Client: My target is a periplasmic heavy metal sensor from Geothrix. What is the site like?

Consultant: It is mostly helical, with a few loop residues. All structures and binding outcomes here are computed predictions rather than measurements.

Client: The target sequence is: MYFRAALILLLSALSLTAQGRLRQDRPRREATERPGAFRRERIAVRLHEIRSRRLQDTLGLSGEKANAIADRWSLFDEDSFARRHQMVQLRQQMNATLVGPGTEEEKNRKVQPVIDQLAVLRQQQEGARKRFEEDIRGSLTPAQQGRFILLVEEFQRSLQEAILERRQDR

My starting minibinder, 69 residues long, is: SKSLAEELVDMLVEYAKDFVAFFQDVVEDYADSPPSDLRAALQNFYSEYDSVIRATFPGDTLAQVMALL

In silico complex, binder last:
């Protein structure tokens, strides 16, 4: 499924370039520069701002405490992103091996360490999430913890709701 | 004034627009100065960028956001 979405993006981008023209006046980027790393920094800054404001508004936290929690949340996100990125690369490696040339014996040998590494990464992510939750809850009163839990759930669900609402309006 | 949901979707839509613009630049660079093996270069770029996008937009989120554009 995700490969089809990425192929549609690629074909759409190629079509837009052919329609628009071969030249543009904007600066060009180096081929080795990773756009996700650059763009992810911008999204991380924006997300930190939203979280800090919502922590103040919803939990009644001071700006200083809200920023400290948002900082800790950003560190958890950075760690989680690095792990997710590695997991995606491992899944791509596994798929390339399974659909590529080679005997089943060769594929089994190459895929087994990838499967093992994915399991390790999943364990690490679960531990990191547990430590993050413990760190945040340890700095809050029970009422604030309850509001924090609801806020986190709202962050997780709000994306799906907003996408569906915009699709219904089309 | 904006709801949380609206802020989050706006953030992701802007990121997706920036991604499309960057991808168009790469396609233009390849059109202006073709690599010796264009298919391999596009496959490598796609594979590397796909991993970053999947790490940023878990699940079907990218496809859903792109449908809003």
């Amino acid at each position: 499924m995700y490969f089809r979405a990425a192929l549609i993006l690629l074909l759409s981008a190629l079509s837009l370039t052919a329609q628009g023209r071969l030249r543009q006046d904007r600066p060009r980027r180096e081929a080795t520069e990773r756009p996700g790393a650059f763009r992810r920094e911008r999204i991380a800054v924006r997300l930190h701002e939203i979280r800090s404001r919502r922590l103040q508004d919803t939990l009644g936290l001071s700006g200083e405490k809200a920023n400290a929690i948002a900082d800790r949340w950003s560190l958890f996100d950075e760690d989680s992103f690095a792990r997710r990125h590695q997991m995606v690369q491992l899944r791509q490696q596994m798929n390339a091996t399974l659909v590529g040339p080679g005997t089943e014996e060769e594929k089994n040998r190459k895929v087994q360490p990838v499967i093992d590494q994915l399991a390790v990464l999943r364990q690490q992510q679960e531990g990191a999430r547990k430590r993050f939750e413990e760190d945040i809850r340890g700095s809050l009163t029970p009422a604030q913890q309850g509001r924090f839990i609801l806020l986190v759930e709202e962050f997780q669900r709000s994306l799906q709701e907003a996408i569906l609402e915009r699709r219904q309006d089309r | 004034s904006k709801s949380l949901a609206e802020e989050l979707v706006d953030m992701l839509v802007e990121y997706a627009k920036d991604f499309v613009a960057f991808f168009q630049d790469v396609v233009e660079d390849y059109a202006d100065s073709p690599p010796s093996d264009l298919r391999a270069a596009l496959q490598n770029f796609y594979s590397e960028y796909d991993s970053v996008i999947r790490a940023t937009f878990p699940g079907d989120t990218l496809a859903q956001v792109m449908a809003l554009l």

In the first round, how is binding affected by M11Y, in the binder's helix 1?

Consultant: Negatively, the predictions say. Neither version has a reliable placement on the target, so contacts cannot explain it. The parent sequence, meaning the best design so far, stays unchanged.

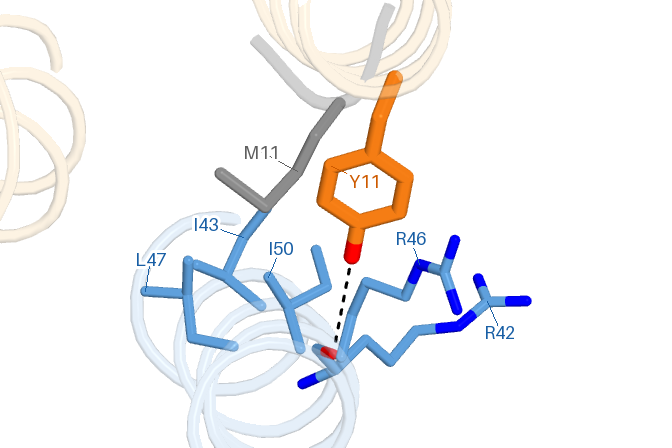
M11Y is shown near target I43, R46 and I50, with the old side chain gray, the new one orange and target residues blue. In every panel, a dashed line is a polar contact in that particular model; a bond that most other predictions lack is treated as absent in the text.

Client: Does Y46R, in helix 2, make the association less stable?

Consultant: No, predicted stability is about the same. The arginine only grazes target Q92, and the tyrosine's placement is too uncertain to compare. Y46 stays.

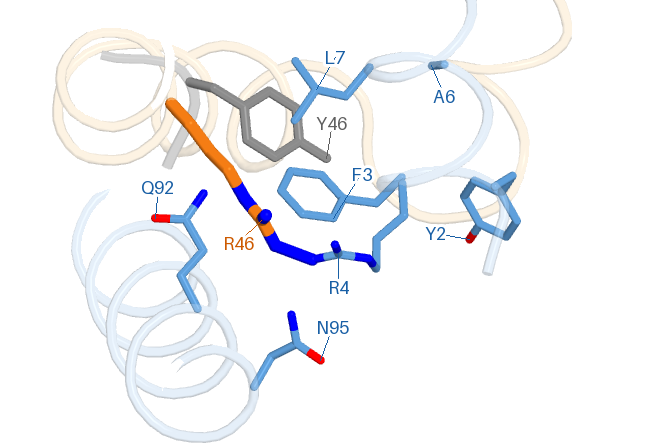
Y46R is shown near target Q92 and N95.

Client: Does L68Y, in helix 3, make the binder stick better?

Consultant: No, predicted binding is worse. Neither design docks convincingly, leaving the cause unclear, and L68 stays.

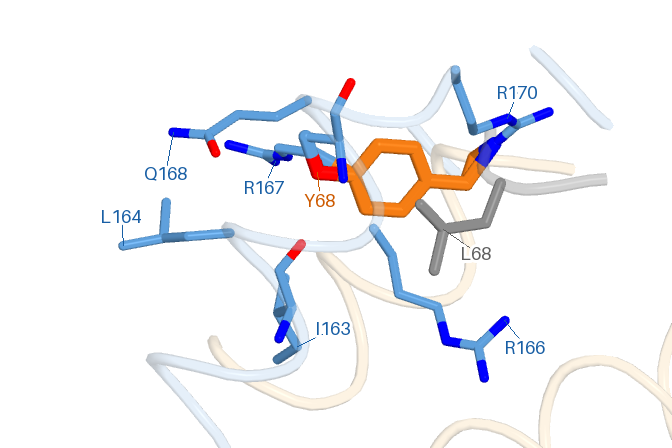
L68Y is shown near target I163, R166 and R167.

Client: Are D10W in helix 1 and Q64Y in helix 3 likely to strengthen binding together?

Consultant: No, they are predicted to weaken it. The binder's placement remains uncertain, and neither change can be blamed individually. Both are dropped.

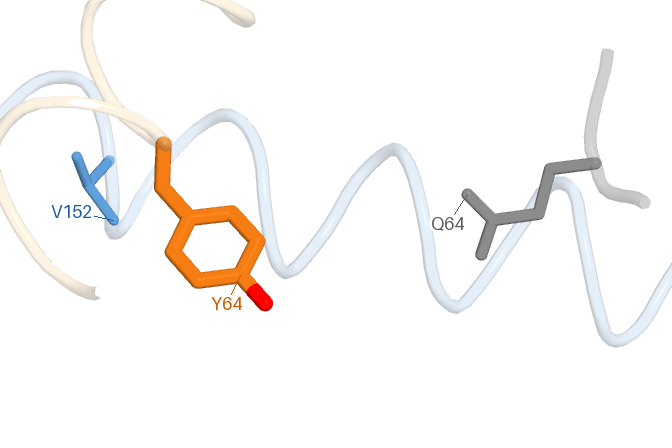
Q64Y is shown near target V152, with the old binder laid onto the new pose.

Client: Would a variant with V9E and F22E, both in helix 1, be a stronger or weaker candidate?

Consultant: Stronger, by prediction. The binder now has a defined placement: E9 forms a salt bridge with target R166, while E22 rests against target G36 and pairs with R39. Acids plausibly suit this arginine-rich surface, though their contributions cannot be separated. This becomes the parent sequence.

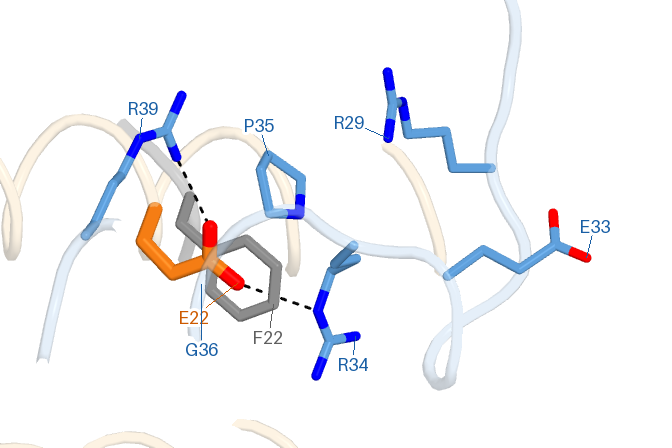
F22E is shown near target R34, G36 and R39.

Client: Could D60T, in the loop before helix 3, boost affinity?

Consultant: Yes, a boost is predicted. Both side chains lie against target I163. Elsewhere, binder E22 gains packing with target R39 and binder M66 with target F3, while binder L12 leaves I163. Removing a charge beside a hydrophobic residue may be what helps. T60 is carried forward.

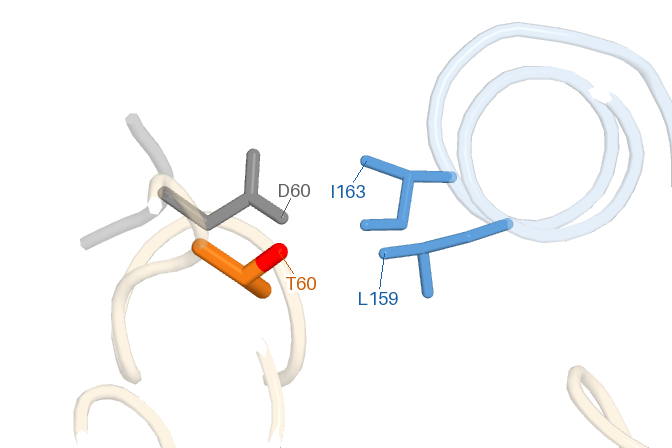
D60T is shown near target L159 and I163.

Client: How is binding affected by L8S in helix 1 with F57V in that same loop?

Consultant: Very negatively, in the predictions. L8 nestles against target F155, S158 and L159, and serine loses F155. F57 touches target L47 and L159, and valine loses L47. The binder also shifts. Smaller side chains probably leave this hydrophobic patch poorly filled, although either change could dominate. Neither is kept.

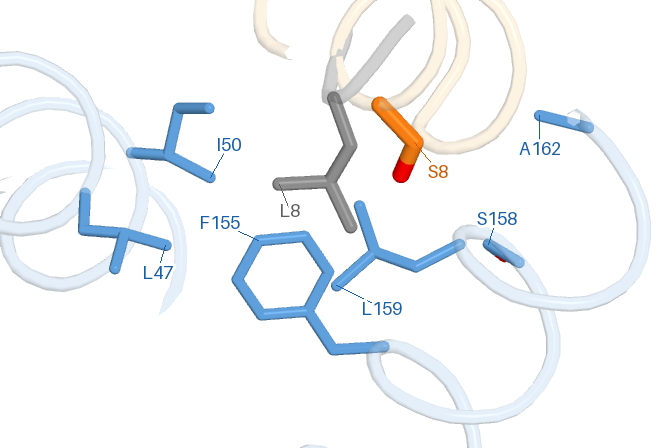
L8S is shown near target F155, S158 and L159.

Client: Does L4F, in helix 1, make the association less stable?

Consultant: Yes, the modelled association is far less stable. Leucine contacts target R54, E154, F155 and S158, and phenylalanine adds I50 and L151. However, the binder moves, losing its K2 backbone hydrogen bond to target R54 and its F23 contact with target L10. The ring may be too bulky to fit without disturbing other interactions. L4 remains for this round.

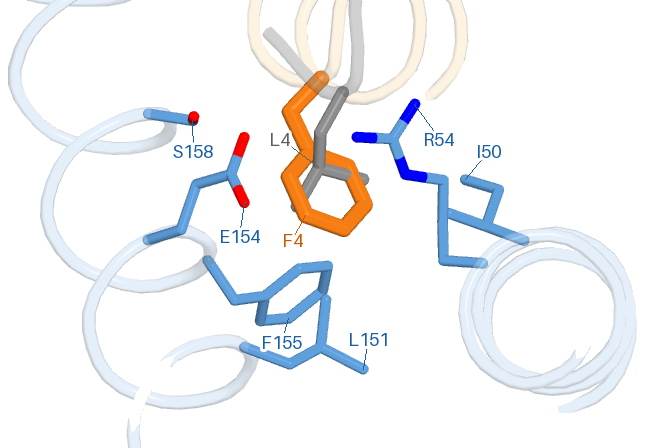
L4F is shown near target I50, R54, L151 and F155.

Client: Do Y49Q in helix 2 and L68M in helix 3 make the binder stick better?

Consultant: No, predicted binding stays roughly where it was. Both original residues only skim the target. Q49 hydrogen-bonds to target R39 and the P35 backbone, and M68 settles against target A162 and I163. But the binder shifts and loses contacts with target L10 and F3, perhaps cancelling those gains. The parent sequence stands.

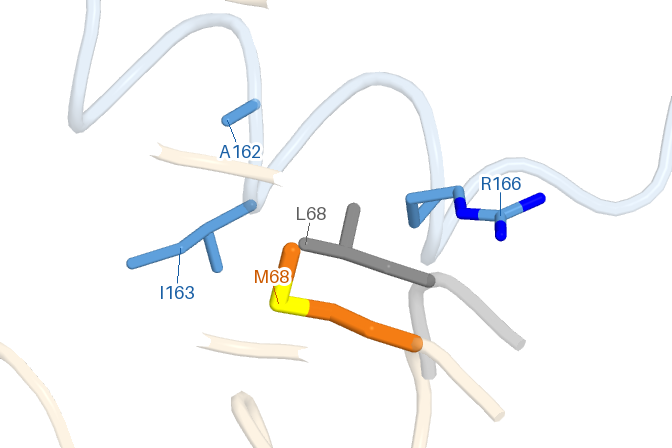
L68M is shown near target A162, I163 and R166.

Client: Is L69Y, at the binder's C-terminus, likely to strengthen binding?

Consultant: No, it is predicted to be neutral. Leucine brushes target M1, whereas tyrosine makes a backbone hydrogen bond to target R4, which need not depend on its ring. It is not adopted.

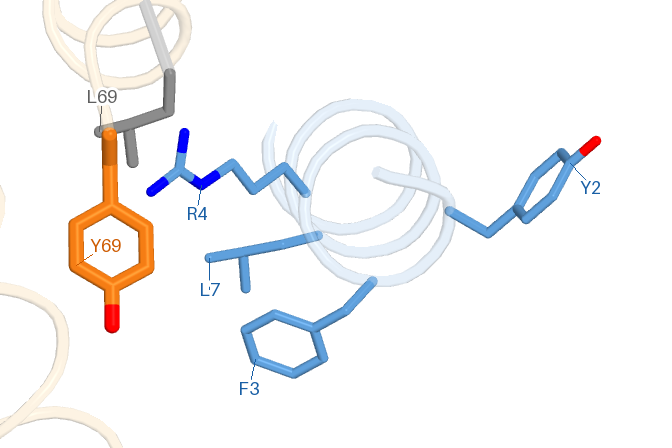
L69Y is shown near target F3 and R4.

Client: Would S3W in the N-terminal loop plus Y15I in helix 1 give a stronger or weaker candidate?

Consultant: Weaker, as modelled. Tryptophan lies against target R54, which serine hardly reaches, and isoleucine retains tyrosine's contact with target I43. Yet the binder shifts, and its K2, L4 and E7 all lose interactions with target R54. Tryptophan may displace them, or the loss of tyrosine may matter. Both changes are dropped.

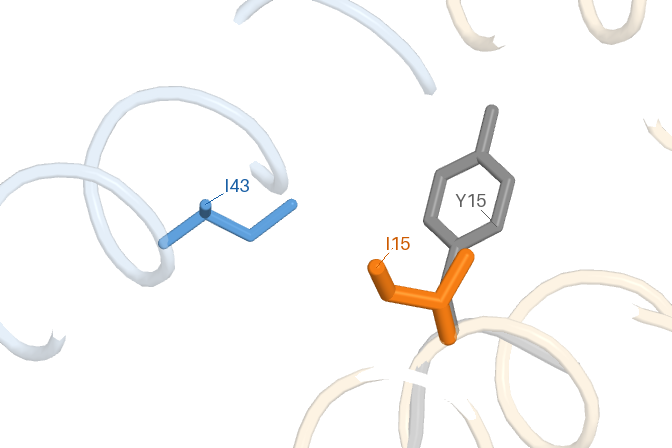
Y15I is shown near target I43, with the old binder laid onto the new pose.

Client: Could S51D, in helix 2, boost affinity?

Consultant: No, expected affinity stays level. Either residue makes only glancing contact with target F81, and the added charge finds no partner. S51 stays.

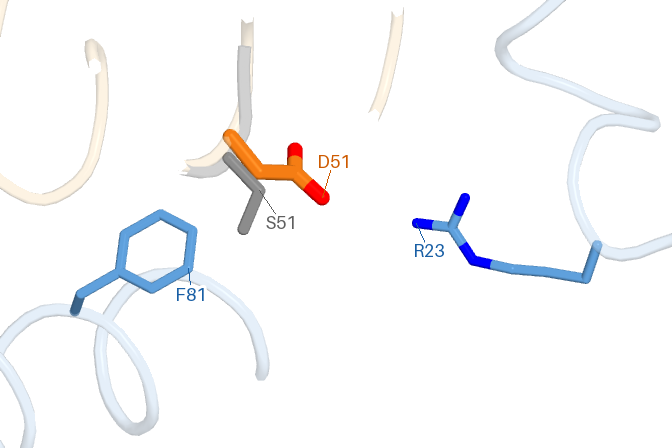
S51D is shown near target R23 and F81.

Client: How is binding affected by D29P, near the end of helix 1?

Consultant: It isn't, really, according to the predictions. Aspartate touches target R29, while proline has no lasting contact and the binder shifts. That contact appears dispensable, but the parent sequence keeps its aspartate.

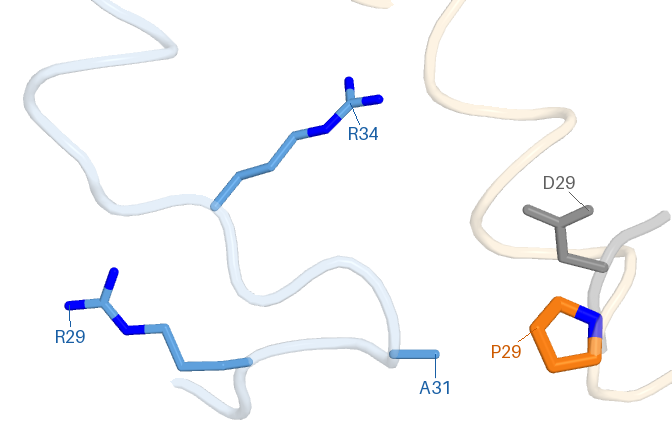
D29P is shown near target R29, A31 and R34.

Client: Does V52W, in helix 2, make the association less stable?

Consultant: No, it is predicted to become far more stable. Valine reaches only target R40, whereas tryptophan spans R40, I43, A44 and F81. Its broad ring probably fills space between target helices that valine leaves open. Binder N44 and S47 also gain hydrogen bonds to target H85, although binder E22 loses its salt bridge with target R39. W52 joins the parent sequence.

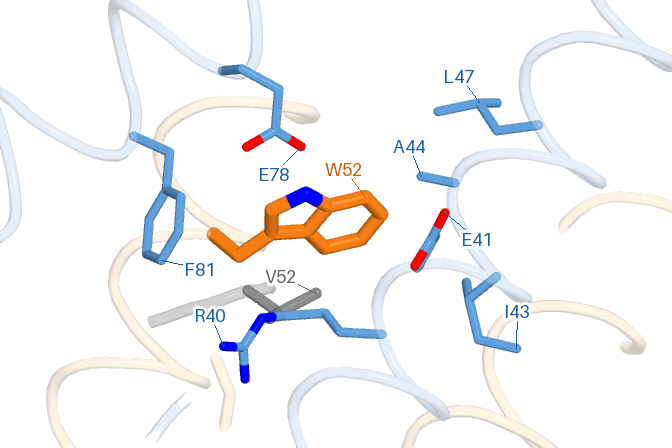
V52W is shown near target R40, I43, A44 and F81.

Client: Do D25Y in helix 1 and P58N in the loop after helix 2 make the binder stick better?

Consultant: No, computed binding is about the same. Position 25 trades a salt bridge with target R39 for packing against R29, possibly an even exchange. Position 58 goes from no lasting contact to grazing target Q156. Neither change is kept.

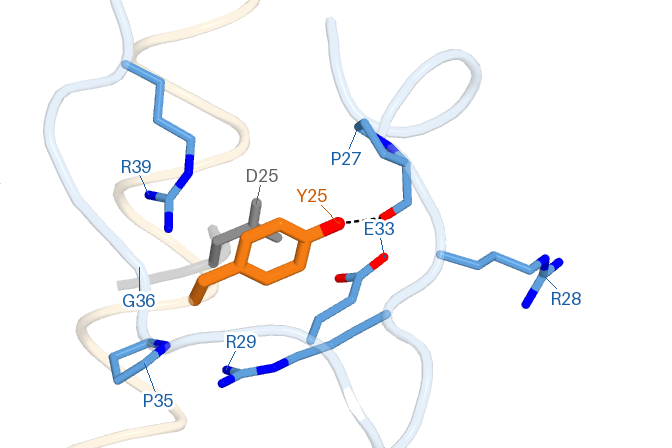
D25Y is shown near target R29 and R39.

Client: Are L4D and E9V, both in helix 1, likely to strengthen binding?

Consultant: Yes, that is the prediction. Position 4 exchanges leucine's packing around target F155 for salt bridges with target R53 and R54 and contact with I50. Position 9 returns to valine, giving up its bridge to target R166 to sit against A162 and I163. The binder shifts, and its E7 switches from target R53 and R54 to R46. Each new side chain seems matched to its neighbours, but neither earns the credit alone. Both are kept.

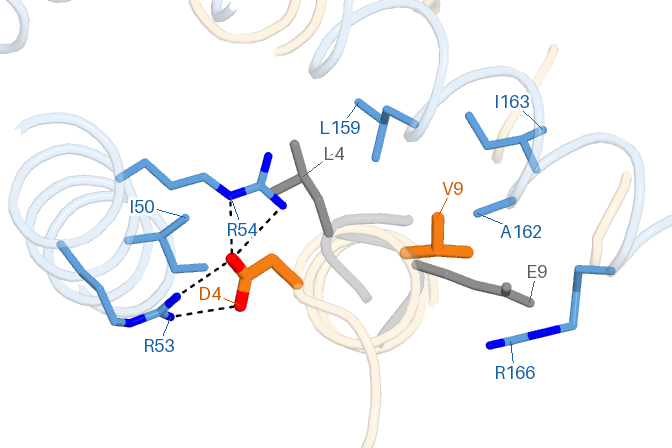
L4D and E9V are shown near target R53, R54, A162 and I163.

Client: Which design is best overall?

Consultant: The one carrying L4D, F22E, V52W and D60T. Its interface is confidently modelled, and its predicted binding is far better than the start's.

Its sequence is: SKSDAEELVDMLVEYAKDFVAEFQDVVEDYADSPPSDLRAALQNFYSEYDSWIRATFPGTTLAQVMALL

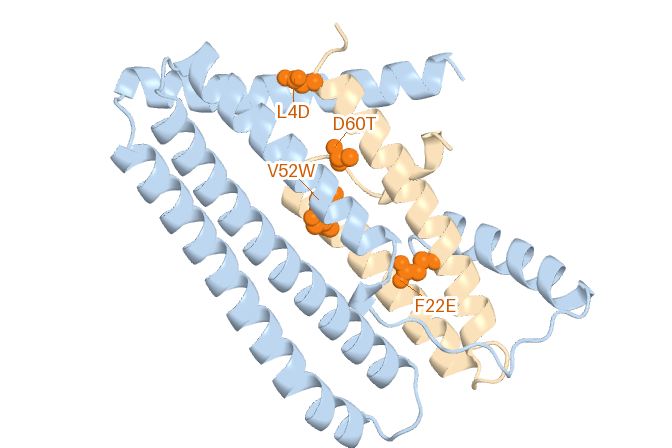
The whole final complex is shown with the target pale blue, the binder pale orange and side chains that differ from the start as orange spheres.

Client: So what does this target want from a binder?

Consultant: The predictions favor hydrophobic packing bordered by acids. The clearest single preference is tryptophan at binder position 52, against target R40, I43 and F81. Threonine is favored over aspartate at 60, where it ends up hydrogen-bonded to target Q160.

Evidence from paired changes supports large hydrophobic residues at binder positions 8 and 57, facing target F155, L47 and L159, and aspartate at 4, beside target R53 and R54, together with valine at 9. Glutamate at 22 is less certain, since it arrives in a pair and its salt bridge does not persist.

The predictions argue against phenylalanine at 4, shrinking 8 and 57 together, and combining S3W with Y15I. Extra local contacts often bring no predicted benefit when the binder shifts and gives up others.